The target is the ferredoxin subunit of methanesulfonate monooxygenase from Pseudomonadota, and the sequence used may represent a single domain of it. The site spans several strands, their neighbouring loops and short helical segments, and an acidic C-terminal tail. The binder is a 69-residue minibinder that meets this surface with two helices. All structures and binding effects described here are computed, and none has been measured.

Target sequence: MTWQKVCAADDIANNTLQRFEVDGVAIVVANYGDGFQAIAPYCPHMEEPLHESGILETSGVLTCSKHLWQWDIRTGEMVGMAEKSLLCYEIKVEAGDVLINLEKELVYEYDEEDELDDDDFFN

Starting binder sequence: SEERRRLRRRRRRRERRRIYDRLREGLIELKEARQGGGEEEKEEKDEELRELIAVLRELRLEMMEAERD

The predicted pose of the binder on its target:
Amino acid sequence: MTWQKVCAADDIANNTLQRFEVDGVAIVVANYGDGFQAIAPYCPHMEEPLHESGILETSGVLTCSKHLWQWDIRTGEMVGMAEKSLLCYEIKVEAGDVLINLEKELVYEYDEEDELDDDDFFN
Amino acid sequence: SEERRRLRRRRRRRERRRIYDRLREGLIELKEARQGGGEEEKEEKDEELRELIAVLRELRLEMMEAERD
């Protein structure tokens, strides 16, 4: 278990996402209003940076605006069109600091059929 | 002719992709505008975001259906 400080809780505005680097590992932290979630930095559909393309509604639904995959940010579970869950790091807030348990970089795994579908969307 | 029909279908697909991209840029701008407002303004923008997302999703489904042919 390797808890590391990512930022101060006040660094992230409500219903936004920010990218951080912790020990050379990129992560995205979402403030969903009542708490925080730490996720792998890219949309599991394609390598779309969620801190730029992600839209976090007050309801807790995160939408990647590229292909409109959606998740429940509190659980990382798929909503609507999404076909993979978010990979989430353990997270906590202590004394106004956001910390994550960073034992290993979380990376999505894909088979080749998933990648072919992505290429056809815009061609 | 058959070739003219194929060219028209290809042009329509490109146009739909361009429209999608422009609407997505608008969605990103609306998201960014929401962050500068107060609580009531955020809720109003949240409704606008949901509506625009629904429009984009409908267009995405049409694009996917058109590309299968």

Each trial is made on, and compared with, the template, meaning the best design found up to that point.

In trial 1, E to K at position 67 is predicted to enhance affinity for the target. The glutamate, on the binder's second helix, only grazes the target's tail from D120 to N123. The lysine packs against target N123, and binder Y20 gains a hydrogen bond to the backbone of target S65. A positive charge plausibly suits this acidic tail better, although no salt bridge appears. The edit enters the template.

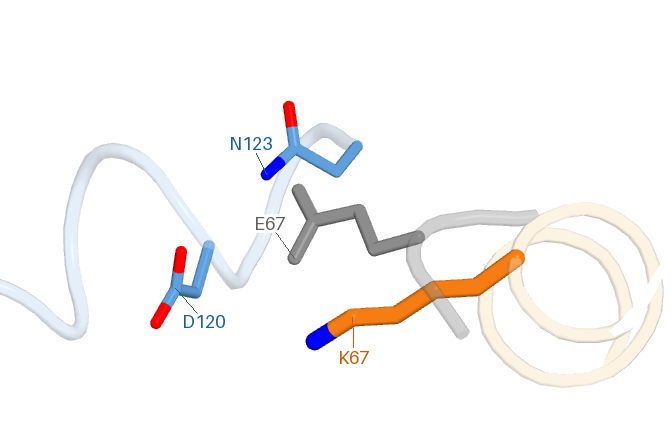
E to K at position 67 near target D120 and N123, with the old binder laid onto the new pose; in the close-ups the old side chain is gray, the new one orange and the target's residues blue. Only one of the repeated predictions is pictured each time, with dashes for its possible hydrogen bonds; the description keeps to bonds found in a majority of the models.

In trial 2, the D to E substitution at position 46 greatly enhances predicted affinity. In the template, this second-helix aspartate merely rests against target T58. The glutamate hydrogen bonds to both the side chain and the backbone of T58. Its extra methylene probably supplies the reach, which seems to outweigh the nearby negative charge of target E57. This edit is also kept.

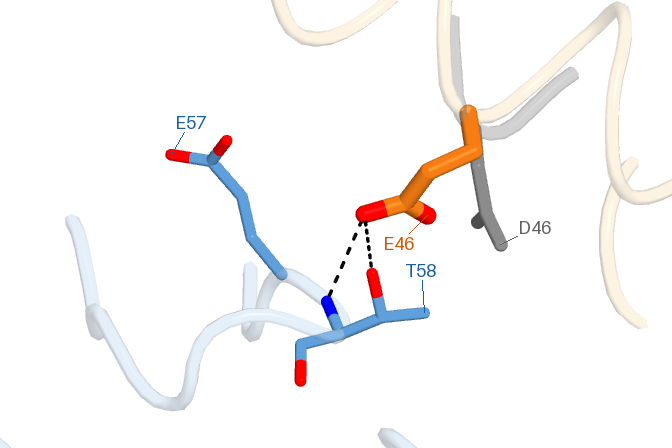
D to E at position 46, with target E57 and T58.

For trial 3, Q to E at position 35, the predicted affinity is severely compromised. Both residues pack against target T16 from the first helix, while binder R16 loses its hydrogen bond to the backbone of target N123. The local contacts do not explain so large a loss, though an added negative charge may be unwelcome on an acidic target.

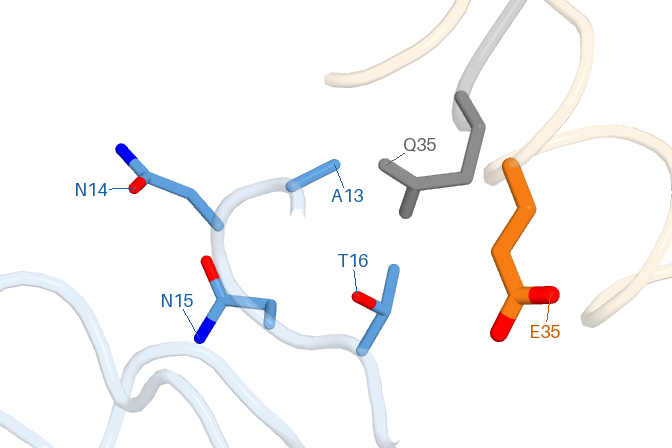
Q to E at position 35, with target A13, N14, N15 and T16.

Trial 4 combines R to L at position 16, Y to R at position 20 and K to R at position 67, and is predicted to reduce affinity sharply. The pose shifts. L16 gives up the arginine's contacts with target F122 and N123, and R20 stays on the tail but loses the tyrosine's hold on target S65 and K66. Binder R67 gains a salt bridge to target D117, evidently too little to compensate. No single edit can be blamed.

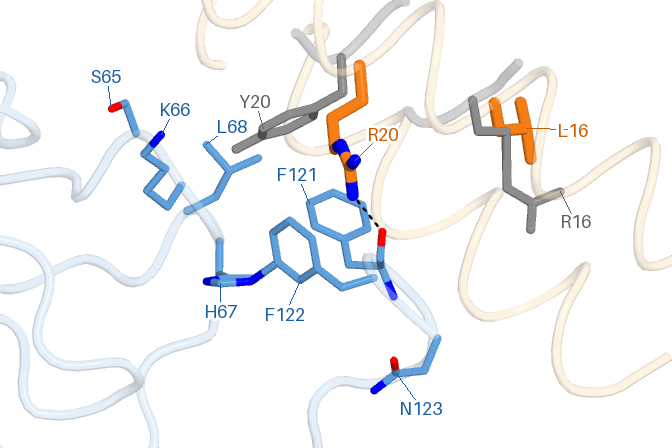
Y to R at position 20 and R to L at position 16, with target S65 to L68 and F121 to N123.

In trial 5, the substitutions R to F at position 13, R to L at position 16 and Y to R at position 20 greatly reduce modelled affinity. F13 packs on target F121 in place of D119 and F122, but L16 again has no lasting contact and R20 only brushes the tail. Binder R17 and R24 lose their salt bridges to target D118 and E48. The two edits shared with trial 4 are suspects, but are not separated here.

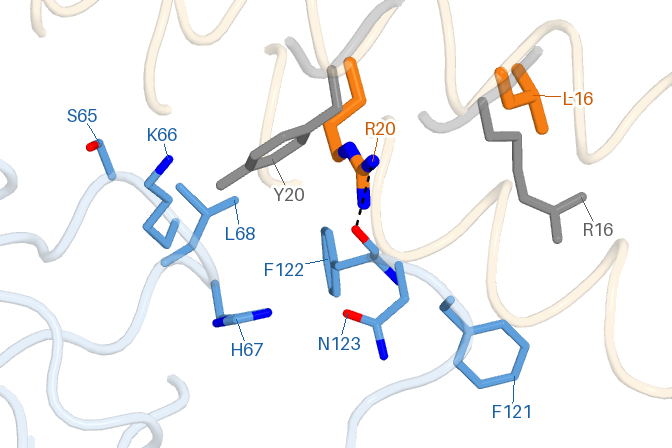
Y to R at position 20 and R to L at position 16, with target S65 to L68 and F121 to N123.

For trial 6, R to M at position 34, predicted affinity is badly compromised. This first-helix arginine hydrogen bonds to the backbones of target N15 and L56. Methionine, which cannot donate such bonds, makes no steady contact. The arginine therefore appears to fasten this end of the helix by bridging two strands.

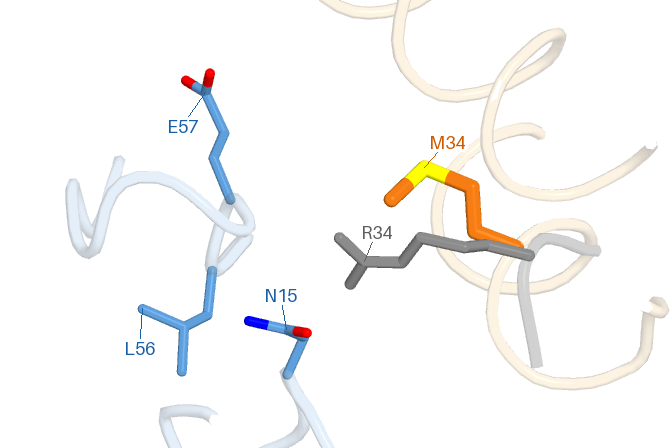
R to M at position 34, with target N15, L56 and E57.

Trial 7, with R to L at position 24, L to I at position 27 and Q to E at position 35, is predicted to reduce affinity greatly. The variant cannot be placed reliably on the target. In the template, binder R24 forms a salt bridge with target E48 and hydrogen bonds with S53 and S65, none of which a leucine side chain can reproduce, and binder L27 packs on target I55. Since E35 is costly alone, the share of the other edits is unknown.

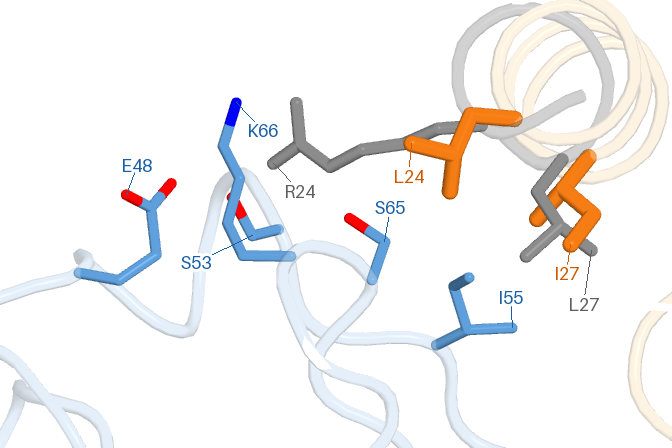
R to L at position 24 and L to I at position 27, with target E48, S53, I55, S65 and K66.

In trial 8, the R to Y substitution at position 16 sharply reduces predicted affinity. The arginine packs on target F122 and N123 and bonds to the N123 backbone, whereas the tyrosine variant yields no dependable binding mode. Together with the leucine variants, this suggests that a flexible, positive side chain fits beside the acidic tail.

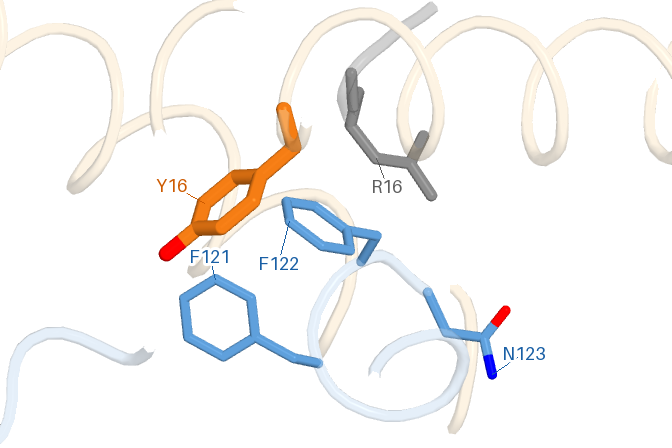
R to Y at position 16, laid onto the earlier design's pose, with target F121, F122 and N123.

For trial 9, L to I at position 56, computed affinity is strongly compromised. Both side chains pack on target L68 from the second helix, though binder M63 loses contact with target F121. The contacts say little about the cause, but branching next to the backbone may fit this helical position poorly.

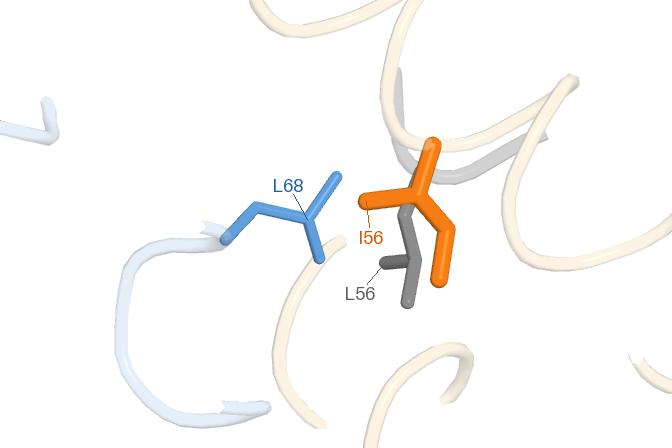
L to I at position 56, with target L68.

Trial 10, with R to K at position 17, L to M at position 56 and A to L at position 66, is predicted to enhance affinity. At position 17, the salt bridge moves from target D118 to D120, and the packing from F122 to D119 and D120. Binder M56 still meets target L68, and position 66 has no steady contact before or after. Binder K67 gains a salt bridge to target D117, while some first-helix contacts with F121 to N123 lapse. Better charge pairing along the tail may be responsible, but no edit is isolated. All three join the template.

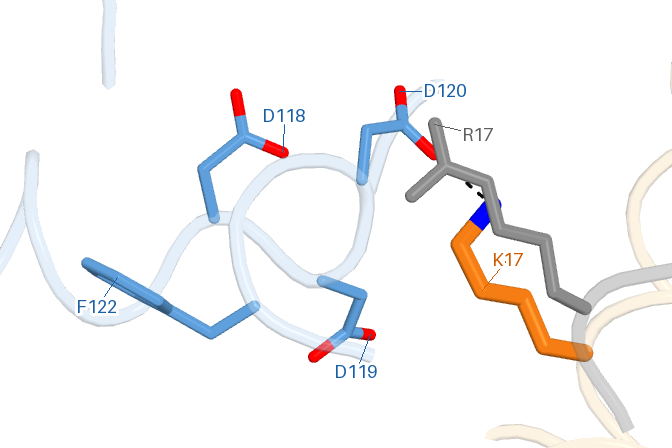
R to K at position 17, with target D118, D119, D120 and F122.

In trial 11, the substitutions K to E at position 17, L to Y at position 27 and I to A at position 28 greatly reduce predicted affinity. No credible complex emerges. E17 would put a negative charge where lysine pairs with target D120, and Y27 may be too bulky for the leucine's place on target I55. Binder I28 had only glancing contact with target E52 and S65. Their separate effects remain unresolved.

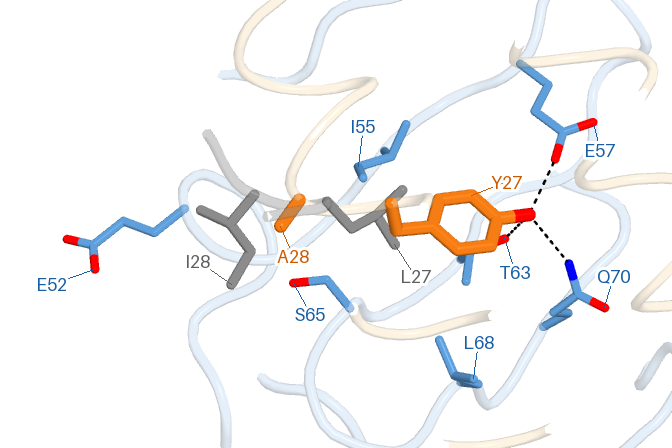
L to Y at position 27 and I to A at position 28, with target E52, I55, E57, T63, S65, L68 and Q70.

For trial 12, R to Y at position 13, predicted affinity is compromised. The tyrosine bonds to the backbone of target F121 and packs on N123, but forfeits the arginine's salt bridge to D119. The bridge from binder K67 to target D117 also goes. Neutral contacts seem a poor exchange for charge pairs here.

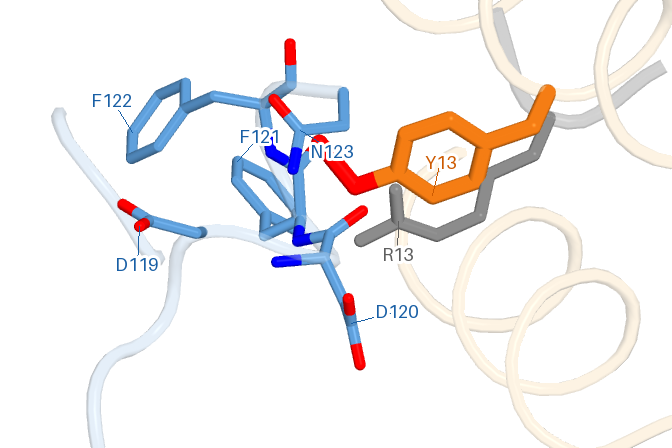
R to Y at position 13, with target D119 to N123.

In trial 13, K to H at position 17 is predicted to reduce affinity. Histidine packs on target F122 instead of pairing with D120, and binder K67 again loses target D117. Being shorter and largely uncharged, histidine is probably a weaker partner for the tail's aspartates.

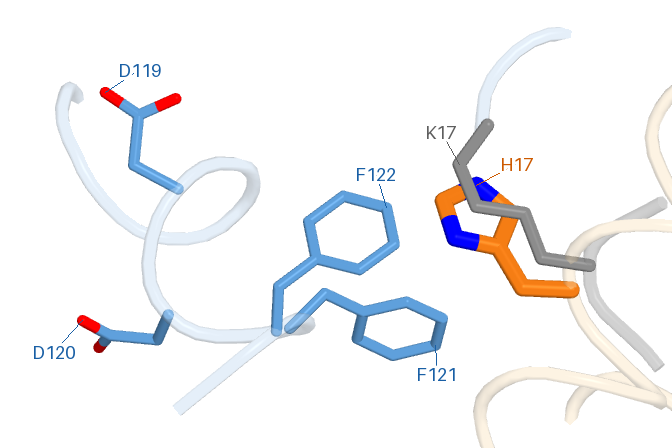
K to H at position 17, with target D119 to F122.

In trial 14, the R to K substitution at position 60 lowers modelled affinity. This second-helix arginine packs on target H67 and M81 and forms a salt bridge with D119. Lysine keeps M81, touches F121 and bonds to the H67 backbone, but the bridge is lost, as is that of binder K67. Charge alone seems insufficient, and the broad guanidinium group may serve both loop and tail at once.

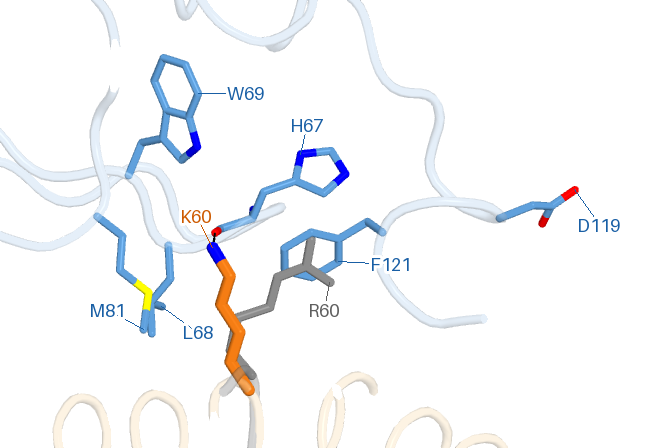
R to K at position 60, with target H67, L68, W69, M81, D119 and F121.

For trial 15, Y to D at position 20, R to K at position 60 and L to F at position 61, predicted affinity is severely compromised. The binder's position becomes uncertain. Aspartate lacks the ring that packs on target K66 and L68, and phenylalanine could crowd the leucine's contact with target M81. K60 alone costs less, so the other edits probably add to the loss.

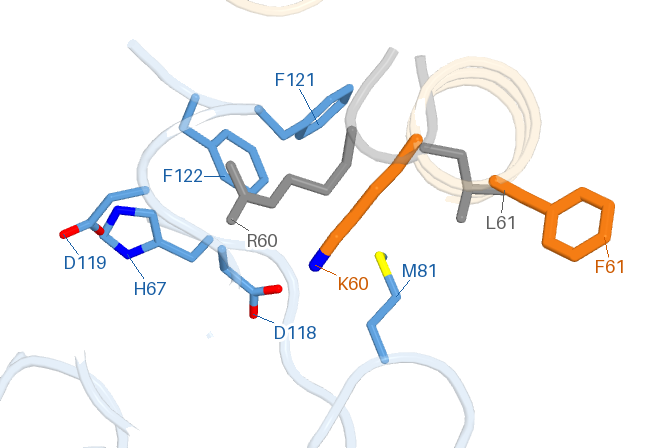
R to K at position 60 and L to F at position 61, with target H67, M81, D118, D119, F121 and F122.

In trial 16, I to V at position 53 is predicted to reduce affinity greatly. The isoleucine packs on target E57 from the second helix, whereas valine only skims target L68 and Q70. One carbon fewer apparently leaves the side chain too short to fill this space.

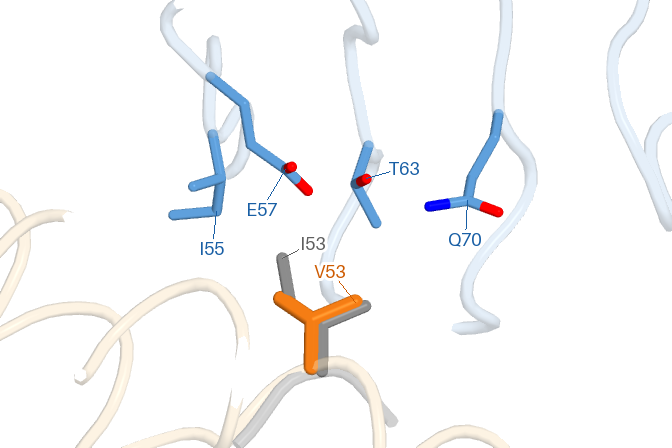
I to V at position 53, with target I55, E57, T63 and Q70.

In trial 17, the substitutions R to K at position 10, K to L at position 17 and K to Q at position 31 sharply reduce computed affinity. Position 10 loses a marginal contact with target F122, and L17 packs on F122 without the salt bridge to D120. Q31 keeps target G54 and I55 but trades a backbone bond to E52 for one to L56. Losing two positive charges is a plausible cause, though the edits are not tested singly.

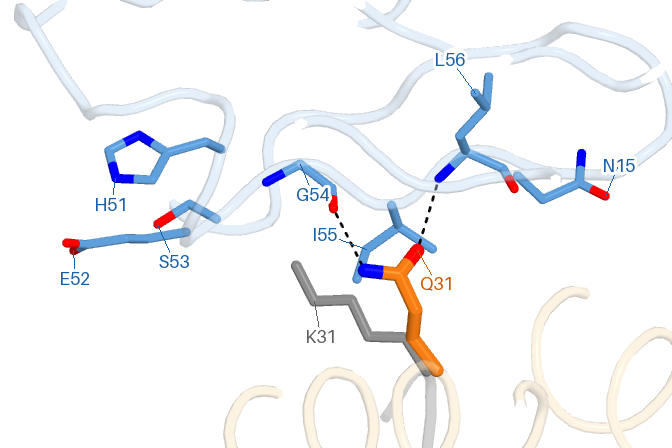
K to Q at position 31, with target N15 and H51 to L56.

For trial 18, L to W at position 49, predicted affinity is heavily compromised. Tryptophan still packs on target I55, and binder R50 gains a salt bridge to target E57. However, binder I53 loses E57, and binder Q35 loses its bond to the backbone of target N14. The large ring may push neighbouring residues out of place.

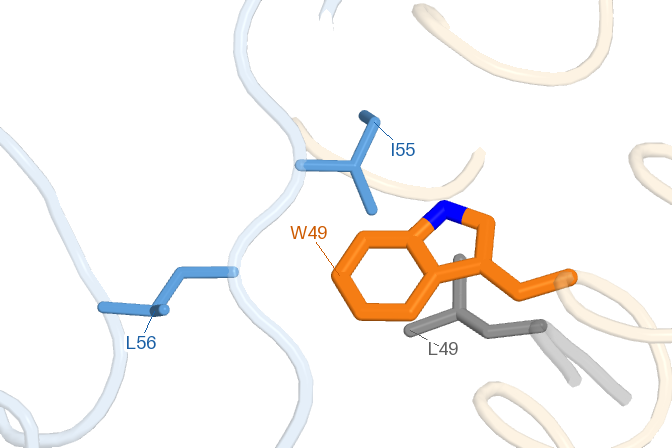
L to W at position 49, with target I55 and L56.

In trial 19, Y to Q at position 20 is predicted to reduce affinity greatly. The tyrosine bonds to the backbones of target S65 and K66 and packs on K66 and L68, while glutamine gives no trustworthy pose. In keeping with the arginine and aspartate variants, polar groups alone seem unable to replace a hydroxyl carried on an aromatic ring.

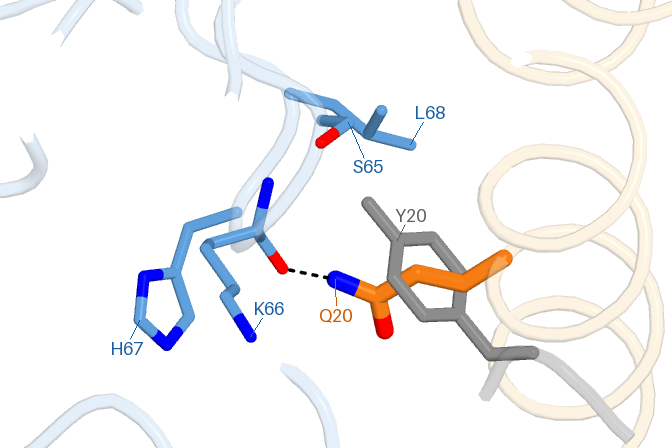
Y to Q at position 20, with target S65 to L68.

The best design overall is the template from trial 10, which carries K17, E46, M56, L66 and K67. It is predicted to bind far better than the starting design, and its interface is modelled with confidence.

Final binder sequence: SEERRRLRRRRRRRERKRIYDRLREGLIELKEARQGGGEEEKEEKEEELRELIAVMRELRLEMMELKRD

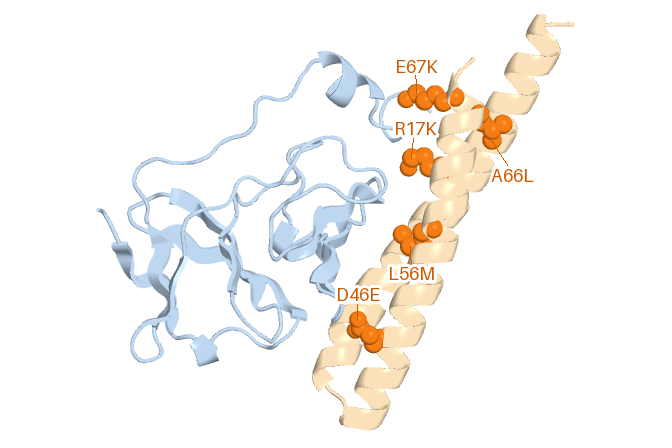
The whole final complex, with the target pale blue, the binder pale orange and the side chains that differ from the start as orange spheres.

The predictions favor a binder that offers long, positive side chains to the acidic tail, with R13, K17, R60 and K67 pairing with target D117, D119 and D120, and with arginine retained at position 16. Against the strands and loops, they favor well-placed hydrogen bonding: binder Y20 at target S65 and K66, binder R34 at the N15 and L56 backbones, and binder E46 at T58. Binder R24 and K31 add polar contacts from target E48 to G54, though neither is tested alone. The nonpolar contacts appear to need a close fit, with leucine at position 49 on target I55, isoleucine at 53, and methionine or leucine at 56 on target L68. The predictions disfavor replacing Y20, removing positive charge near the tail, placing glutamate at position 35, and using a bulkier side chain at 49, a shorter one at 53 or a β-branched one at 56.